The binder covered a largely helical surface of a LOB domain-containing protein from Juglandaceae, the walnut family, where nonpolar patches lay among polar and charged side chains. The structures and the effects on binding described here all came from computation, and none was measured.

Target sequence: MMVGSRNASQACASCKYQRKKCDPHCPLAPFFPQHRRKDFMNVHKVFGVRNVLKLTKNLGFKEKSEAMKTMIYQADVRVKDPVGGCCRVISELQNRIKHLEAEYRLLLEQLAVCRVQKQAKAPHLYKQQQL

Starting binder sequence: MKKKSLKFVLLLIALATEVNTSGDPKLKKMFEELVDNPNITEEEFKKKMRKIADEMEKSGMKEPAKILRKMFDS

Folding the sequences together gives this model.
Amino acid sequence: MMVGSRNASQACASCKYQRKKCDPHCPLAPFFPQHRRKDFMNVHKVFGVRNVLKLTKNLGFKEKSEAMKTMIYQADVRVKDPVGGCCRVISELQNRIKHLEAEYRLLLEQLAVCRVQKQAKAPHLYKQQQL
Amino acid sequence: MKKKSLKFVLLLIALATEVNTSGDPKLKKMFEELVDNPNITEEEFKKKMRKIADEMEKSGMKEPAKILRKMFDS
């Protein structure tokens, strides 16, 4: 049974803050339910809801989740350390990008190995999947 | 699959933090133009990010600009 639209008591933290209806297509609801109001307020203060939406608009859900996690962390650090946090936040983001690039490279290598194995076993049945 | 990868989004997140802190309307416009271009190539993205870093330095944001440039040239 699928959940429909959200009423005022079930609205995500963003829609409740903005005093607007939270429909089933709300892009922020999965990340900022009401119990995560503090995270939303920090992210809104540092980035602004409009920028959050623009930055994540064209991401798939997995990438959007990672971007939201990153923004929550950076907003928390920045609120707690407004003066010293900027260079630390940028350095931590650089480390995170390096880590994600390594993970992505490993996945591509694993897919290439899997594709070669499938082609050698049944070449007429193998079809490269869209990513 | 669009080339606006998670790497580019994370870099834009770092930039948004500094742009919003600055209150500089020129930086904000340059940032928004970059965000509103979802099909930007990696080469053009790096070029525009360097221009933003240059403007940040002119606005007195030397440390963030230095670190941002290093992220693109690595």

In the 74-residue starting design, helix 1 made most of the contacts, along a stretch that included the target's F47, L55, M71 and R78. Helix 4 lay against the target's C87, I90 and Q94, and helix 2 touched the target's K54. Each candidate carried one substitution and was compared with the working design, meaning the best binder up to that point.

With P38R, in a binder loop, affinity for the target was predicted to stay put. The proline had only grazed the target's N58. Arginine formed a hydrogen bond with it but also brought a positive charge near the target's K57, and binder T17 stopped packing on the target's R78. Gain and loss may have cancelled, and the substitution was not kept.

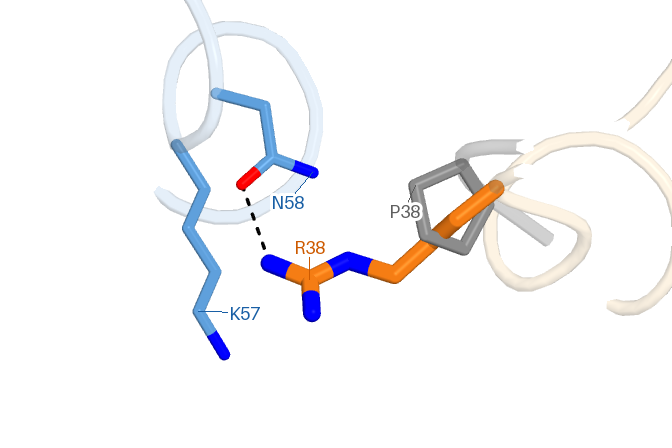
P38R beside target K57 and N58, with the old side chain in gray, the new one in orange and target residues in blue. Only one of the repeated predictions is pictured each time, with dashes for its possible hydrogen bonds; a bond that most other predictions lack is treated as absent in the text.

Our model estimated that K70E, in helix 4, did not appreciably change binding. Lysine and glutamate both made only glancing contact with the target's Q94, which probably explains why reversing the charge mattered so little. The binder kept K70.

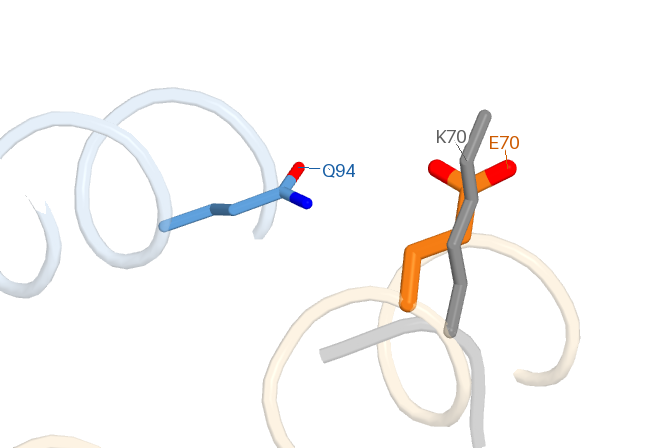
K70E with target Q94.

T17S, applied to helix 1, yielded a binder predicted to be about equivalent to the working design. Threonine had packed against the target's R78, and serine lacks its methyl group. The candidate could not be placed reliably on the target, so the fate of that contact was unknown and T17 stayed.

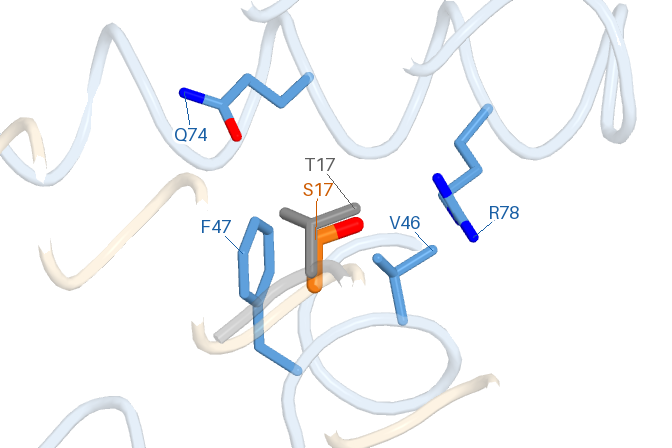
T17S with target V46, F47, Q74 and R78.

With L10Q, also in helix 1, affinity was expected to decrease. Leucine had rested on the target's T70, L93 and I97, a mostly nonpolar patch that would offer a glutamine amide few partners. That mismatch was a plausible cause, although the candidate's placement was too uncertain to confirm it. Leucine was retained.

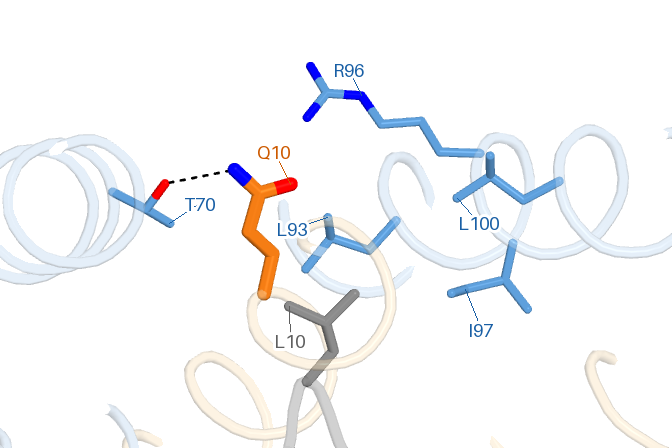
L10Q with target T70, L93, R96, I97 and L100.

Our model estimated that P64I, in helix 4, diminished binding. Proline had just brushed the target's I90, and no dependable pose emerged with isoleucine. So light a contact did not explain the loss, but the compact ring may have suited the available space or the shape of the helix. P64 remained.

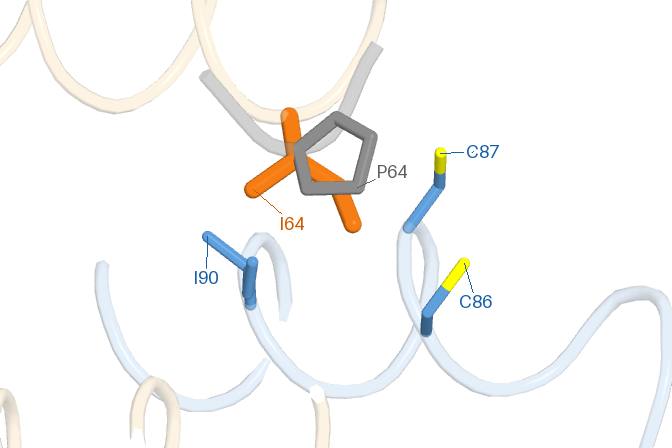
P64I with target C86, C87 and I90.

N20Y, applied to helix 1, yielded a binder predicted to be far tighter. Asparagine had made a hydrogen bond to the backbone of the target's V46, whereas tyrosine packed on the target's N51, and the binder shifted. Binder I13 gained contact with the target's T70, and binder T17 traded its packing on the target's R78 for a hydrogen bond to it and packing on the target's F47. Binder E18 left the target's I90, and binder T21 lost its hydrogen bond to R78. The broad aromatic ring probably helped both by covering more surface and by reseating the helix. This candidate became the working design.

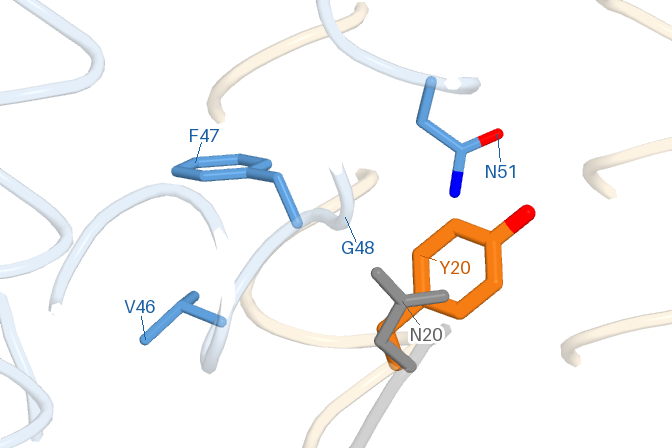
N20Y with target V46, F47, G48 and N51.

With T21Q, at the next position along, affinity was predicted to fall sharply. Threonine had packed on the target's R78, and the longer glutamine may have been hard to accommodate there. With no trustworthy pose for the candidate, crowding remained a conjecture. The substitution was dropped.

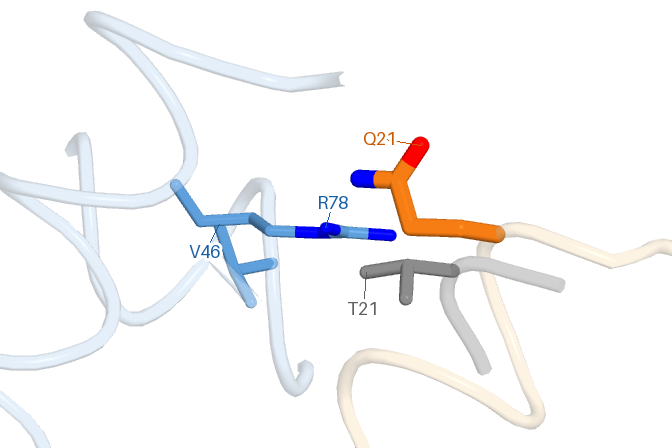
T21Q with target V46 and R78.

Our model estimated that E18D, in helix 1, greatly diminished binding. Both acids formed a salt bridge with the target's R78, but aspartate packed on the target's C86 instead of C87. Binder T17 picked up the target's V46, while binder L12 and I13 lost the target's L55 and T70, respectively. Holding the bridge with a shorter side chain may have pulled the helix out of its best fit. Glutamate stayed.

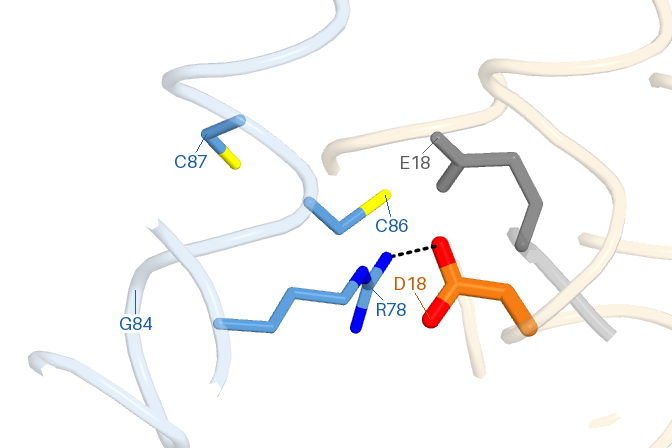
E18D with target R78, G84, C86 and C87.

D73E, applied to helix 4, yielded a binder predicted to match the working design. Neither residue had a lasting contact with the target, so the extra methylene presumably had nothing to act on. It was not carried forward.

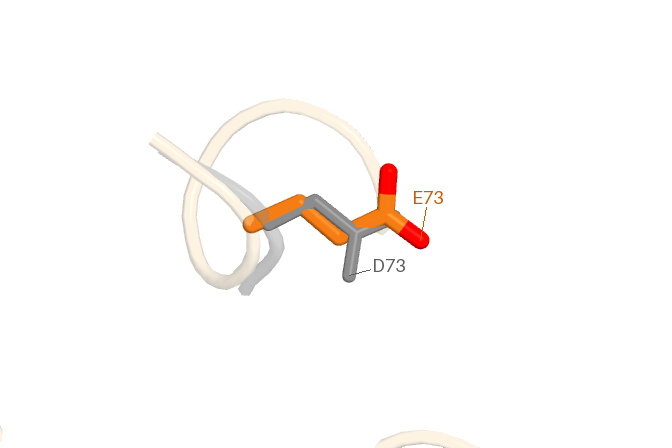
D73E, with no target residue near enough to be drawn.

With V9M, in helix 1, affinity was expected to decline. Valine had packed on the target's L59, while the longer methionine lay on the target's A67. Binder L6 lost the target's E63, and binder T17 exchanged its hydrogen bond to the target's R78 for one to Q74. Being nonpolar was apparently not enough here, and the compact valine was kept.

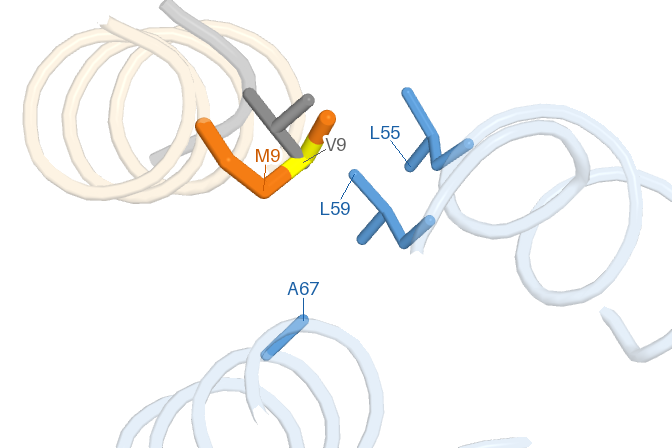
V9M with target L55, L59 and A67.

Our model estimated that E63D, in the binder's helix 4, left binding essentially unchanged. Glutamate had formed a hydrogen bond with the target's S91, and the shorter aspartate found no stable partner. That bond therefore seemed to contribute little, perhaps because water could satisfy both groups. The working design kept its glutamate.

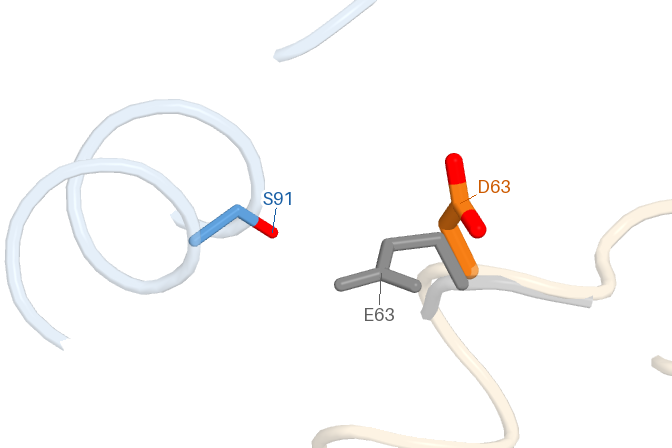
Binder E63D with target S91.

I67L, applied to helix 4, yielded a binder predicted to be much looser. Both isomers packed on the target's C87 and I90, so the visible changes lay elsewhere. Binder E18 moved from the target's C87 to C86, and two hydrogen bonds disappeared, from binder T17 to target R78 and from binder E63 to target S91. Isoleucine branches closer to the backbone, and that shape may have positioned the surrounding interface. It was retained.

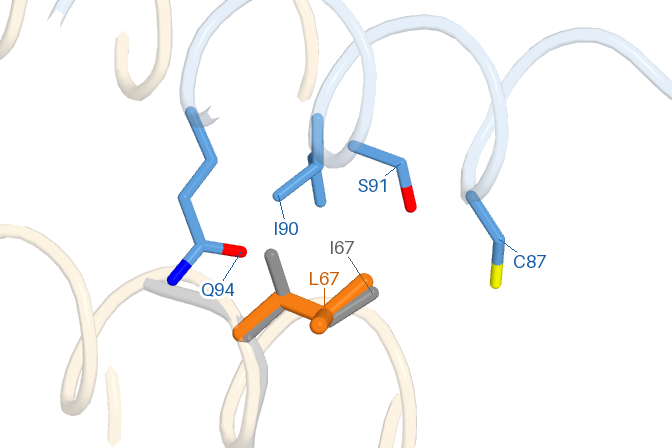
I67L with target C87, I90, S91 and Q94, the old binder laid onto the new pose.

With L10P, affinity was predicted to drop steeply. Leucine had packed on the target's T70, while proline packed on the target's L93 and made a backbone hydrogen bond to the target's Q74 in a shifted pose. Binder V9 and L12 lost the target's L59 and L55, although binder A16 gained L55. Binder E18 slid from target C87 to C86, and binder K28 approached the like-charged target K54. Proline cannot donate the backbone hydrogen bond a helix relies on, so it probably distorted helix 1. It was discarded.

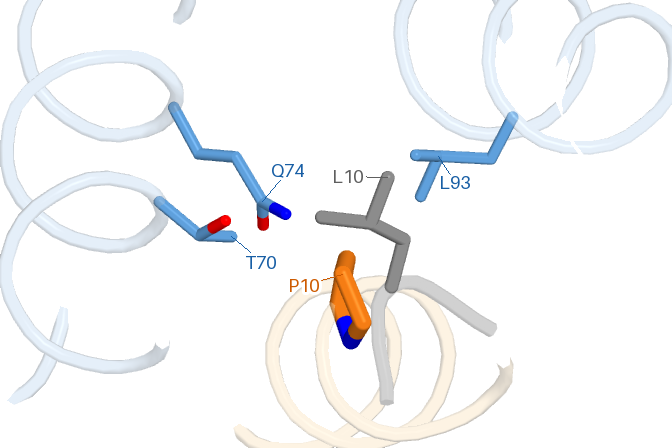
L10P with target T70, Q74 and L93, the old binder laid onto the new pose.

Our model estimated that T21A boosted binding. Alanine still packed on the target's R78, while binder T17 added a backbone hydrogen bond to that arginine and binder V9 gained the target's L55. Taken with the glutamine result, this suggested that a small side chain let helix 1 settle closer. A21 joined Y20 in the working design.

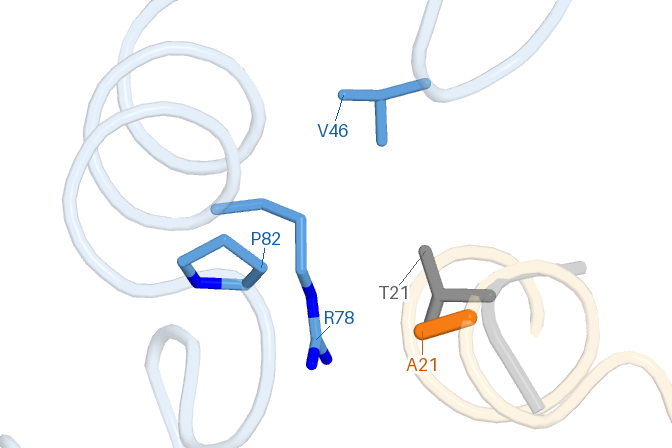
T21A with target V46, R78 and P82.

T17N, applied to this binder, was predicted to tighten binding. Threonine had packed on the target's F47 and bonded to R78 through both backbone and side chain. Asparagine kept the packing and made hydrogen bonds to both Q74 and R78 on the target, as suits an amide that can donate and accept. This double attachment probably outweighed the contacts lost between binder K3 and target N58 and between binder V9 and target L55. N17 was carried forward.

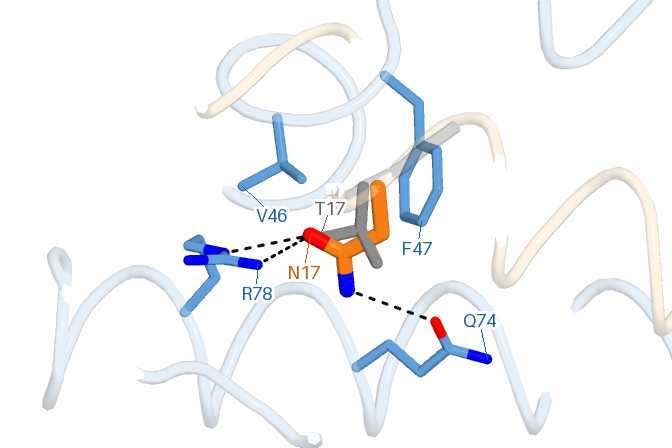
T17N with target V46, F47, Q74 and R78.

With E18N, affinity was expected to weaken. Glutamate's salt bridge with the target's R78 and its packing on the target's C87 gave way to a neutral hydrogen bond with R78. Since aspartate had also fared poorly despite its charge, glutamate's length seemed important. E18 stayed.

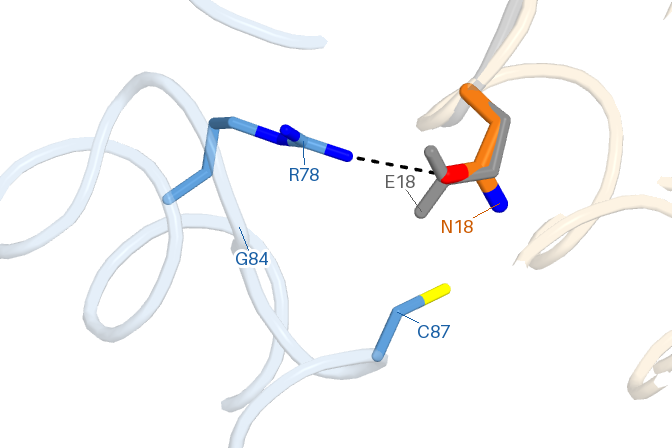
E18N with target R78, G84 and C87.

Our model estimated that L10M made no real difference to binding. By then leucine only skimmed the target's A67 and T70. Methionine packed on T70, and binder V9 regained the target's L55, but neither contact brought a clear benefit. Unlike glutamine or proline, methionine is both nonpolar and comfortable in a helix, which may be why it was tolerated. L10 remained.

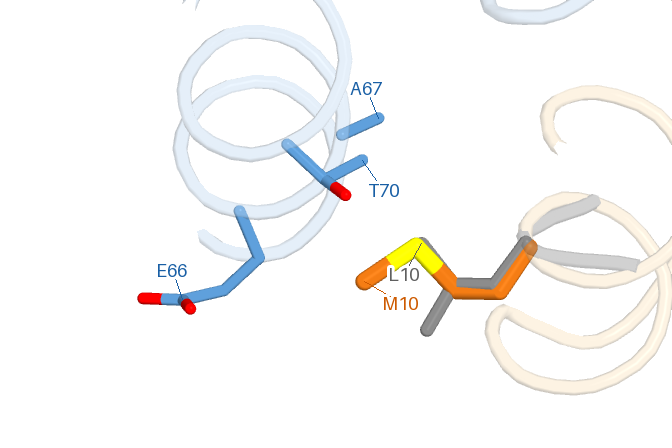
L10M with target E66, A67 and T70.

K66R, applied to helix 4, yielded a binder predicted to be on a par with the working design. Lysine had no consistent contact, whereas arginine reached the target's Q94 with a hydrogen bond. Such a bond may barely repay the cost of pinning down a flexible side chain, and the substitution was not adopted.

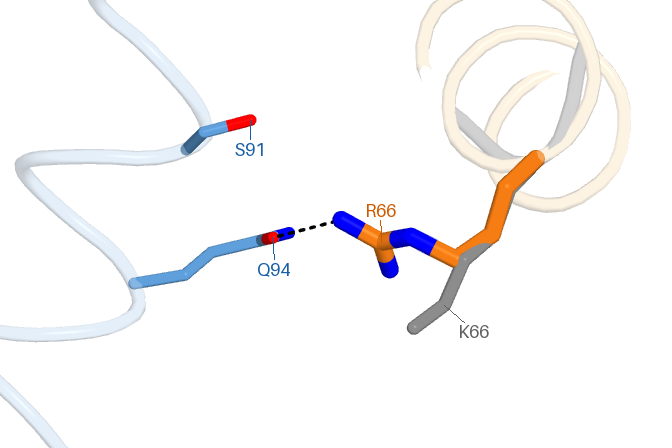
K66R with target S91 and Q94.

With P64Y, affinity was predicted to decrease greatly. In the working design, proline packed on the target's C87. Tyrosine held no steady contact, and the neighbouring binder E63 lost its hydrogen bond to the target's S91. As with isoleucine, a larger residue seemed a poor replacement for the compact ring, and proline was kept.

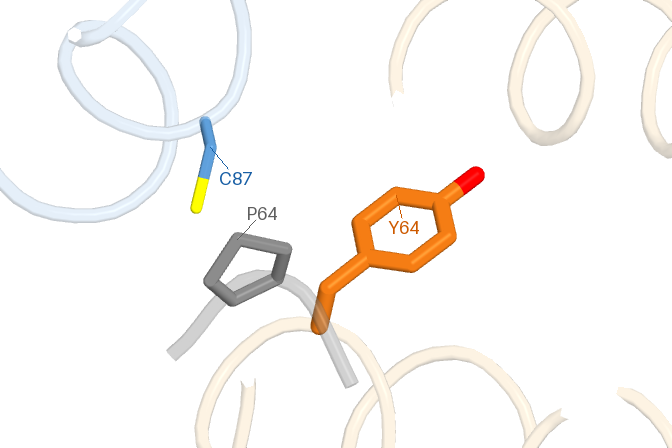
P64Y with target C87.

The best design overall combined N20Y, T21A and T17N. It was predicted to bind far better than the starting design, and its interface was modelled with confidence.

Final binder sequence: MKKKSLKFVLLLIALANEVYASGDPKLKKMFEELVDNPNITEEEFKKKMRKIADEMEKSGMKEPAKILRKMFDS

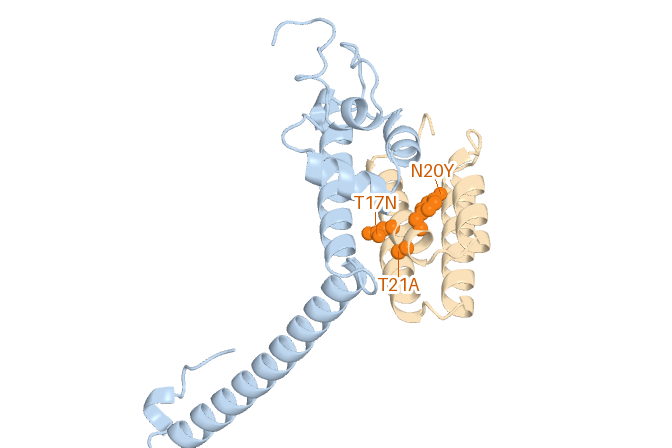
The final complex, with the target in pale blue, the binder in pale orange and the side chains that differ from the start as orange spheres.

The predictions favored a close fit of helix 1 around the target's R78. On the binder, this meant asparagine at 17 to link the target's Q74 and R78, glutamate at 18 for both reach and charge, and a small alanine at 21. Tyrosine at 20, which finally both packed on and hydrogen-bonded to the target's N51, gave the largest predicted gain.

Nonpolar contacts supported this polar centre. The predictions preferred binder valine at 9 against the target's L59, leucine or methionine at 10, and proline at 64 and isoleucine at 67 by the target's C87 and I90. Binder L12, I13 and A16 covered the target's L55, F47 and M71, and binder V35 and D36 met the target's K54, but these positions were never varied.

The predictions argued against shortening binder residue 18, lengthening 9 or 21, enlarging 64, placing glutamine or proline at 10, and even swapping isoleucine for leucine at 67. The substitutions tried at binder positions 38, 63, 66, 70 and 73 made little predicted difference, even when they added or removed a hydrogen bond.